Researcher: The target is an anti-sigma factor antagonist from Bacteroidota, with this sequence: MIDYFILNGETTTISLSGRLLSDNDLQAVSAEVEKLKNWKVILDLKDLSYINSSGIAFLVRILTRSRVNGGDTVICKVNSSLQKLFDITKMQDVFKIYDNQEDAIAHFK

The starting binder is a nanobody, numbered sequentially along its chain: QVQLVESGGGLVQAGGSLRLSCAASGYISSFSNIGWFRQAPGKEREGVAAMFIRTGRLLYADSVKGRFTISRDKGKNTVYLQMDSLKPEDTATYYCAANRVPSDGTIEWHWGQGTQVTVSS

Co-folded model of the target and the binder:
């Protein structure tokens, strides 16, 4: 089950918590993404404990949507449990990934 | 049926402080997260601060980081927003809101009525 919160400002931070696995998880977060007005997006993954291939494809869809709307999507705070999966799937080739929120925000300045 | 009631708004000089309270009529532990939103006239509603209930993690919008603090009374169904170093741009109606993400993915948001915060220069 996924939990999320969206903070709007100069950037949009989408904080994910729990597991991003099922179509229901994806649909809940997708509904919020469809409402975005500010496409300078930061995905905060600190509390994301697990993600599967469908979840990864969804994150890439957010990136595509942000770029189509003149913005971008970056990731911050990938925890150690997800780091190996991100290495295997080459997520660093798709996203700029930062250790902290401050560096992620600086990407958009 | 859970109801959220905000209180603590008012008029304050720039640089001043206010403490907002959000009292819940049901169990806050039944939500996935709870937080504060604000809406100034002519602007879209924006998230200000939030708490993930399961982990206790706190989240803040960049514009309020270091000035605002969200907290929860463990023995009560009450969430607080301490607002320090207030600026005129913090003027807005502040809403308490909580959500639950059921297994079917339907978003279930519960909103308070709002409390006005006005910061004069």
């Amino acid at each position: 089950m996924i939990d999320y919160f969206i903070l709007n400002g100069e950037t949009t931070t989408i904080s994910l918590s729990g597991r991003l696995l099922s179509d229901n998880d994806l649909q809940a977060v997708s509904a919020e993404v469809e409402k975005l007005k500010n496409w300078k997006v930061i995905l905060d993954l600190k509390d994301l404990s697990y993600i599967n291939s469908s979840g990864i494809a969804f994150l890439v869809r957010i990136l595509t949507r942000s770029r189509v709307n003149g913005g971008d999507t970056v990731i911050c705070k990938v925890n150690s449990s997800l780091q190996k999966l991100f290495d295997i799937t080459k997520m660093q080739d798709v996203f700029k990934i930062y250790d902290n929120q401050e560096d992620a925000i600086a990407h958009f300045k | 049926q859970v109801q959220l009631v905000e209180s603590g708004g008012g008029l304050v000089q720039a640089g001043g402080s206010l403490r907002l309270s959000c009292a819940a009529s049901g169990y806050i532990s039944s939500f996935s997260n709870i937080g504060w939103f604000r809406q100034a006239p002519g602007k879209e509603r924006e998230g200000v601060a939030a708490m993930f209930i399961r982990t206790g993690r706190l989240l803040y919008a960049d514009s309020v980081k270091g000035r605002f603090t969200i907290s929860r009374d463990k023995g009560k169904n009450t969430v607080y927003l301490q607002m320090d170093s207030l600026k005129p741009e913090d003027t807005a109606t502040y809403y308490c809101a909580a959500n639950r993400v059921p297994s079917d993915g339907t978003i279930e948001w519960h909103w308070g009525q709002g409390t006005q915060v006005t910061v004069s220069s």

Modeller: Nothing here is measured in a lab; the structures and the outcomes are all computed predictions.

Researcher: What does D104H do in the nanobody's CDR3?

Modeller: It scores below the starting design. Asp104 only grazes the target's Asn24, and with histidine there the complex cannot be placed reliably. So faint a contact doesn't explain the drop.

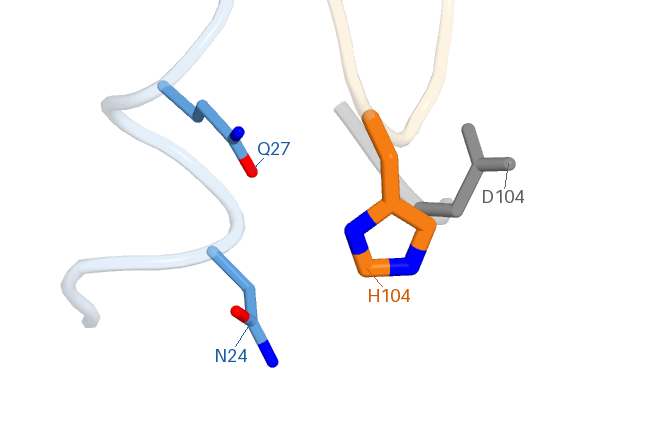
D104H beside the target's Asn24 and Gln27, with the old side chain gray, the new one orange and target residues blue. In every panel, a dashed line is a polar contact in that particular model; a bond that most other predictions lack is treated as absent in the text.

Researcher: And F52Y, in CDR2?

Modeller: It is predicted to bind far worse. Phe52 lies across the target's strands, against Asp3, Tyr4, Phe5, Ser15 and Ser17. Tyrosine adds just a hydroxyl, yet leaves no dependable binding arrangement. The site may lack room or a hydrogen-bond partner for that group.

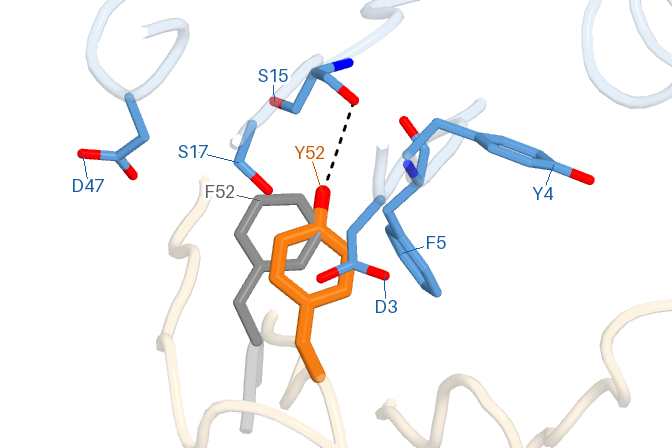
F52Y with the target's Asp3, Tyr4, Phe5, Ser15, Ser17 and Asp47.

Researcher: What about F52K/I107V?

Modeller: Predicted binding is sharply reduced, and the docking becomes uncertain. Lysine puts a flexible, charged chain in place of the flat ring, while valine shortens the CDR3 residue resting on the target's Tyr4. Either could cost packing.

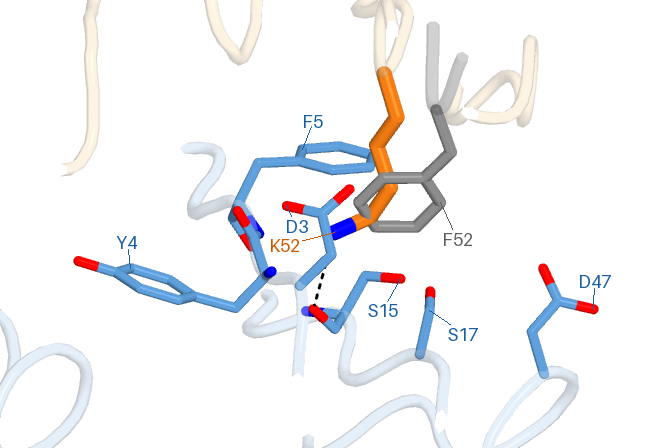
F52K with the target's Asp3, Tyr4, Phe5, Ser15, Ser17 and Asp47.

Researcher: How does L59Y/G105L fare?

Modeller: It underperforms badly in silico. Leu59 in CDR2 sits against the target's Phe5 and Ser15, and Gly105 in CDR3 skims its helical Asn24 and Ala28. Both replacements add bulk, but with no trustworthy model of the complex, their effects can't be separated.

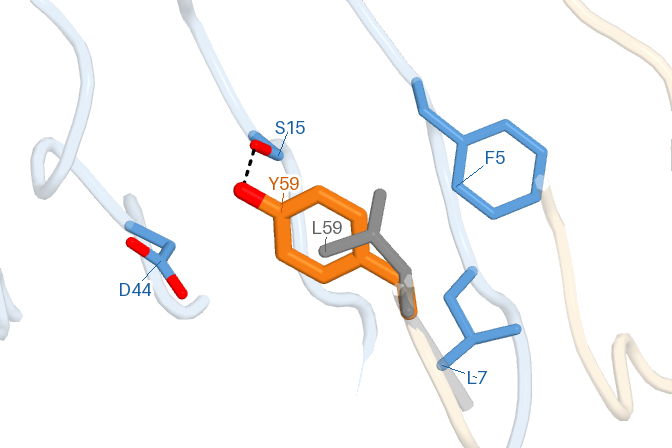
L59Y with the target's Phe5, Leu7, Ser15 and Asp44.

Researcher: What happens with G105A alone?

Modeller: The predicted effect is strongly negative. One added methyl group leaves the nanobody without a well-defined position on the target. Glycine's light touch on Asn24 and Ala28 hardly accounts for that, though the loop may rely on its backbone freedom.

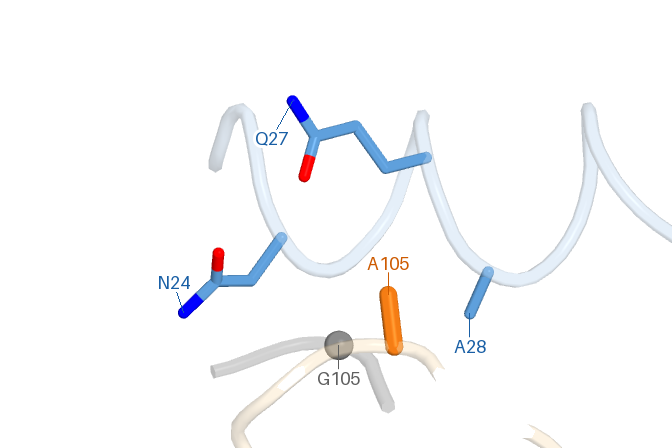
G105A with the target's Asn24, Gln27 and Ala28.

Researcher: Does F52N change the prediction?

Modeller: Yes, it scores far below the starting design, with no reliable docking. Asparagine is small and polar, so it probably cannot cover the stretch from the target's Phe5 to Ser17 as the ring does.

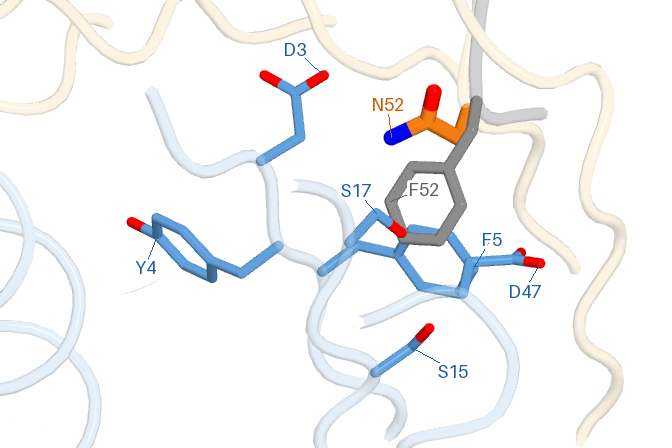
F52N with the target's Asp3, Tyr4, Phe5, Ser15, Ser17 and Asp47.

Researcher: What comes of A50D in CDR2?

Modeller: Predicted binding is greatly reduced. Ala50 presses its methyl group against the target's Phe5. The variant gives no convincing complex, plausibly because a carboxylate would have to shed its water beside a nonpolar ring.

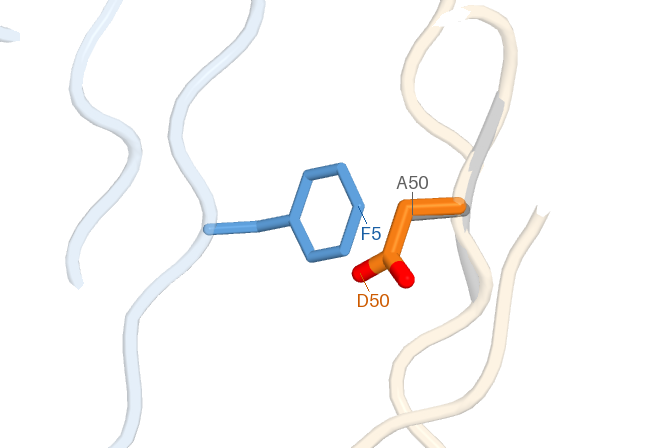
A50D laid onto the earlier design's pose, next to the target's Phe5.

Researcher: And S32K/F52I together?

Modeller: That design is predicted to bind much worse, and its placement is unresolved. Ser32 in CDR1 touches the target's Asp3, which lysine could in principle pair with. Isoleucine stays hydrophobic but lacks the flat face of Phe52. Neither replacement can be blamed individually.

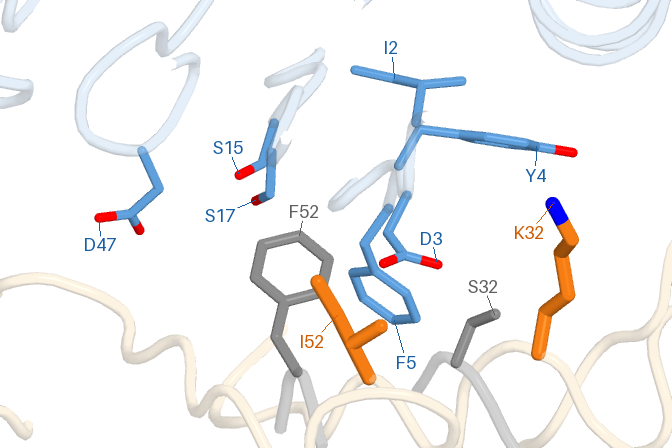
S32K/F52I with the target's Ile2, Asp3, Tyr4, Phe5, Ser15, Ser17 and Asp47.

Researcher: What about S32D?

Modeller: It also scores far below the starting design, without a dependable pose. Aspartate would bring a negative charge up to the target's Asp3, so repulsion is a reasonable guess. Neither design with a charge here does well, so a small neutral residue may fit best.

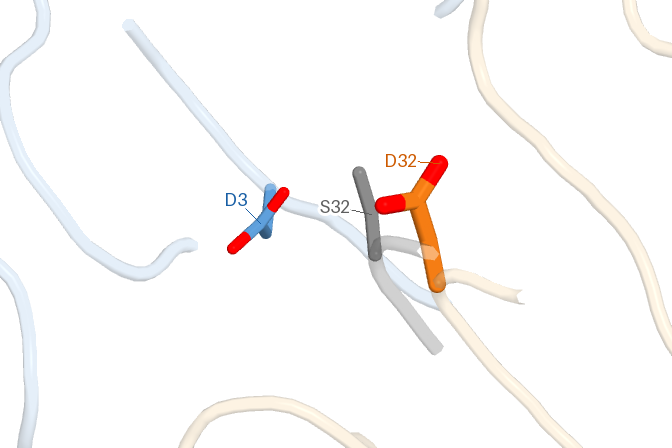
S32D beside the target's Asp3.

Researcher: How does R57W/N99G compare?

Modeller: It underperforms by a wide margin in silico. Arg57 in CDR2 forms salt bridges with the target's Asp44 and Asp47, despite the like charges of Lys46 and Lys77 nearby. Tryptophan cannot do that. Glycine removes a CDR3 side chain that brushes Asp3 and Tyr4. The complex becomes uncertain, and either replacement could contribute.

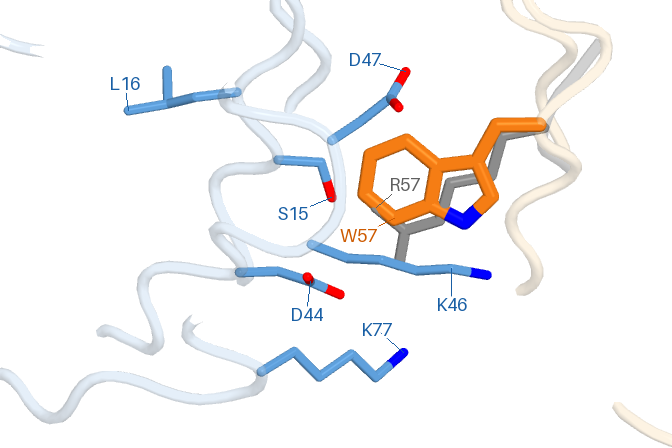
R57W with the target's Ser15, Leu16, Asp44, Lys46, Asp47 and Lys77.

Researcher: What does F52P give?

Modeller: A strongly negative predicted effect, and no credible arrangement of the two chains. Proline gives up the aromatic contact with the target's strands and restricts the backbone, which may also distort CDR2.

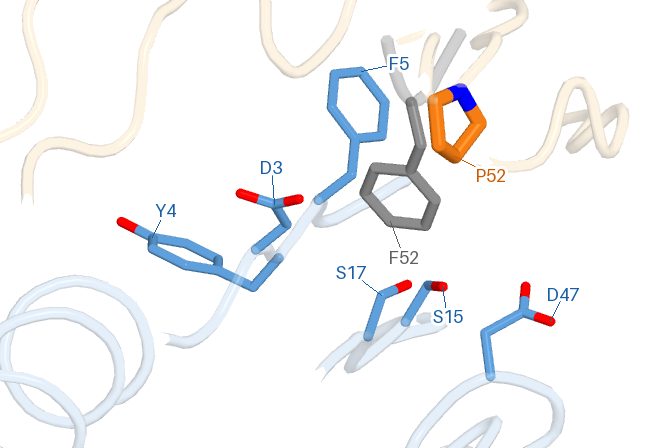
F52P with the target's Asp3, Tyr4, Phe5, Ser15, Ser17 and Asp47.

Researcher: And T55V, in the same loop?

Modeller: Predicted binding is improved, making this the working design. Thr55 hardly reaches the target's Ser17 and Asp47, whereas valine, with a methyl in place of the hydroxyl, rests against Asp47. That closer fit may outweigh the losses elsewhere: the nanobody's Arg54 drops its hydrogen bond to Ser17, Asn33 leaves Phe5, and Asp62 leaves Ile105.

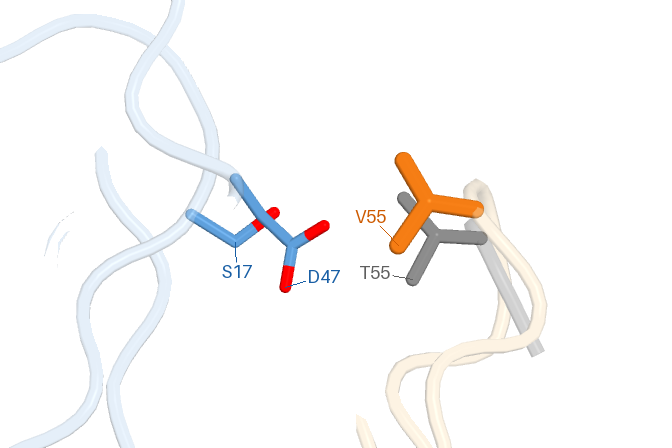
T55V with the target's Ser17 and Asp47.

Researcher: What does W109R in CDR3 do on top of that?

Modeller: It outperforms the working design in silico and is carried forward. Trp109 lies against the target's Phe5, while arginine only skirts Tyr4 and Phe5. The gains appear elsewhere. The nanobody's Ser32 hydrogen-bonds to Asp3, and in its framework Glu46 meets the target's Asn8 while Gly47 makes a backbone-to-backbone hydrogen bond with it. Leu59 comes off Phe5. Removing the bulky indole perhaps lets the nanobody settle differently along the strand.

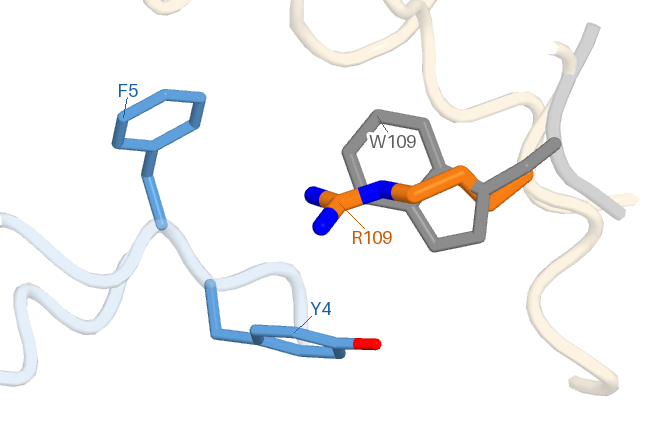
W109R with the target's Tyr4 and Phe5.

Researcher: How about L59F?

Modeller: It is predicted to bind far worse than the working design. Leu59 now touches the target's Leu7 and Ser15. Phenylalanine keeps Ser15 but exchanges Leu7 for Phe5, and the framework loses the Glu46 contact and a Gly47 hydrogen bond to Asn8. An aromatic ring may be too bulky here, which would also fit the design containing Tyr59.

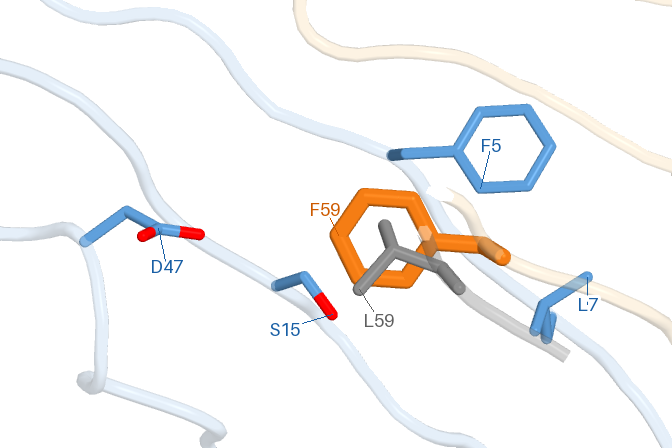
L59F with the target's Phe5, Leu7, Ser15 and Asp47.

Researcher: What is the outcome for P102Y/S103R in CDR3?

Modeller: It scores above the working design, and both replacements are kept. Old and new residues alike make only glancing contact with the target's Met1. Meanwhile the nanobody's Asn33, Glu44 and Ile107 lose packing against Asp3, Lys37 and Ile2, respectively. The contacts don't explain the gain, and neither replacement can take the credit alone.

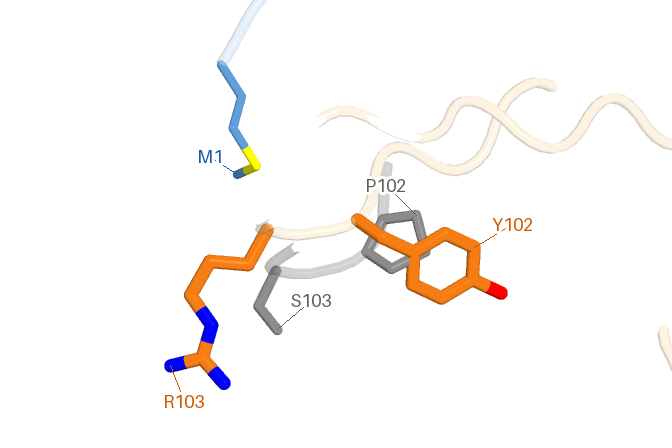
P102Y/S103R near the target's Met1.

Researcher: And F52H?

Modeller: Predicted binding is heavily reduced. In the working design, Phe52 spans the target's Tyr4, Phe5, Ser15, Leu16, Ser17 and Asp47. Histidine is flat too, but smaller and more polar, and no reliable complex emerges. Taken with the other replacements here, this suggests the site needs phenylalanine's size, shape and nonpolar character together.

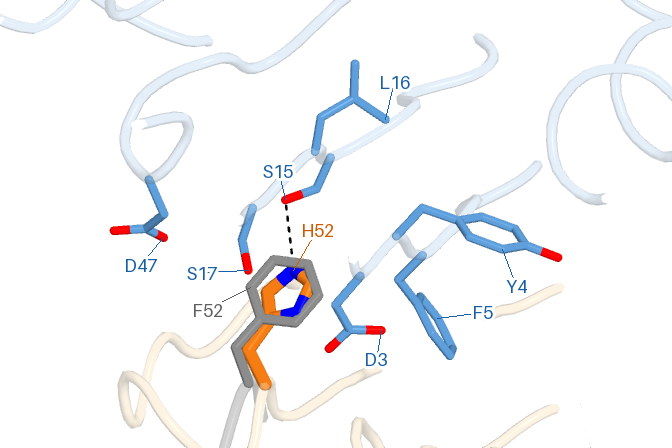
F52H with the target's Asp3, Tyr4, Phe5, Ser15, Leu16, Ser17 and Asp47.

Researcher: What about R57Y/G105F?

Modeller: The predicted effect is large and negative. Tyr57 hydrogen-bonds to the target's Asp44 and Lys77 and still touches Lys46, but arginine's salt bridges to Asp44 and Asp47 are gone. Phe105 reaches Met1 and Asn24, going beyond glycine's faint contacts. Elsewhere, the nanobody's Gly47 loses its backbone pairing with Asn8, and Phe52 leaves Leu16. The new contacts apparently don't compensate. Since G105A is costly by itself, the lost charge need not be the whole cause.

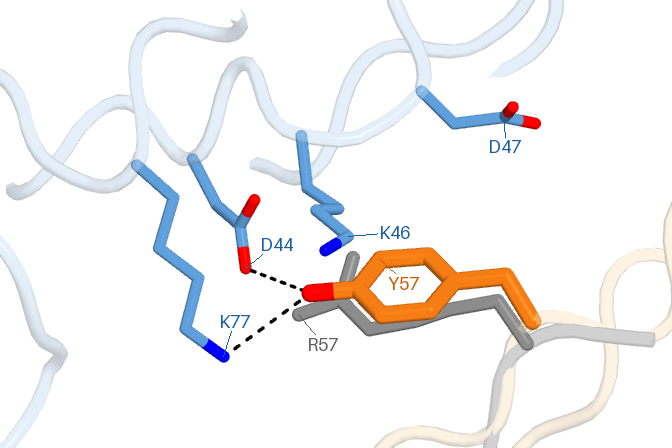
R57Y with the target's Asp44, Lys46, Asp47 and Lys77.

Researcher: How does N33S in CDR1 fare?

Modeller: It is predicted to bind better and becomes the working design. Asn33 hydrogen-bonds to the target's Asp3 and the backbone of Tyr4. Serine gives up the Tyr4 bond, but holds Asp3 through both backbone and side chain and packs against Phe5. Farther away, the nanobody's Asp62 gains contact with Gly9 and Glu10, including a hydrogen bond to the Glu10 backbone, while Leu59 leaves Leu7. The shorter side chain may allow a snugger fit.

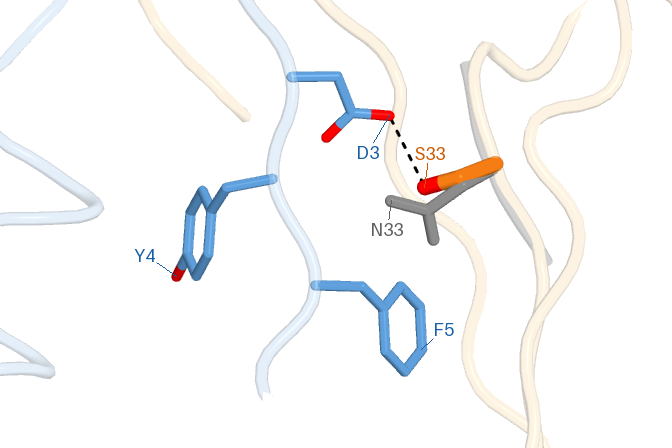
N33S with the target's Asp3, Tyr4 and Phe5.

Researcher: And R109Q?

Modeller: It underperforms the working design in silico, so arginine stays. Arg109 by now forms a salt bridge with Glu32 on a target helix. Neutral glutamine loses it and only brushes Tyr4. The nanobody's Leu59 regains Leu7, but Asp62 loses packing on Gly9 and Glu10 and a hydrogen bond to the Thr11 backbone. Positive charge seems useful here, since arginine is favored over both tryptophan and glutamine.

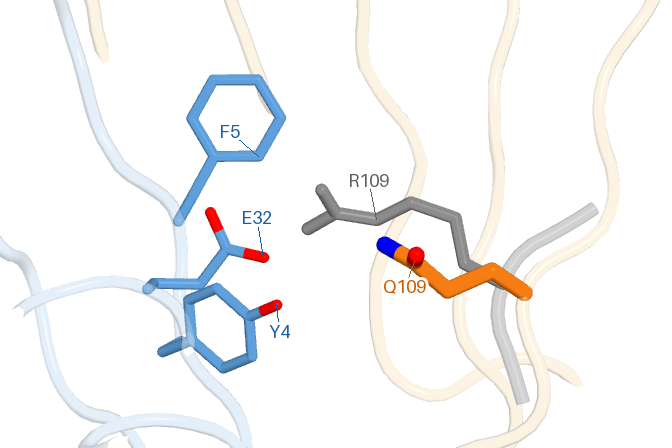
R109Q with the target's Tyr4, Phe5 and Glu32.

Researcher: Which design is best overall?

Modeller: The one carrying N33S/T55V/P102Y/S103R/W109R. It scores far above the starting design, and its interface is modelled with confidence. Its sequence is: QVQLVESGGGLVQAGGSLRLSCAASGYISSFSSIGWFRQAPGKEREGVAAMFIRVGRLLYADSVKGRFTISRDKGKNTVYLQMDSLKPEDTATYYCAANRVYRDGTIERHWGQGTQVTVSS

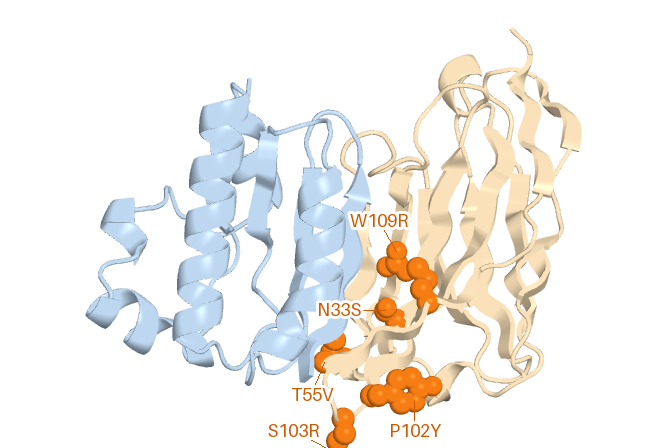
The whole final complex, with the target pale blue, the nanobody pale orange and side chains that differ from the start as orange spheres.

Researcher: What does this target want from a binder?

Modeller: The predictions favor a close, nonpolar fit over the target's strands around Phe5 and Ser15. On the nanobody, that means phenylalanine at 52, small alanine at 50 and leucine at 59, with framework Phe37 also against Phe5. Beside this patch, small neutral serines at 32 and 33 join Asn99 in hydrogen-bonding to the target's Asp3, and valine at 55 is preferred to threonine.

Around the edges, the models favor arginines facing the target's acids: Arg109 for Glu32, and Arg57 for Asp44 and Asp47, though position 57 is never changed alone. The framework contributes too, with Gly47 pairing with the backbone of the target's Asn8, Asp62 meeting the loop from Gly9 to Thr11, and Lys65 bridging to Glu102. Tyr102 and Arg103 in the nanobody's CDR3 are favored as a pair, for unclear reasons.

The predictions argue against replacing Phe52, even with a close relative, and against aspartate at 32 or 50, an aromatic ring at 59, histidine at 104, or giving up the glycine at 105.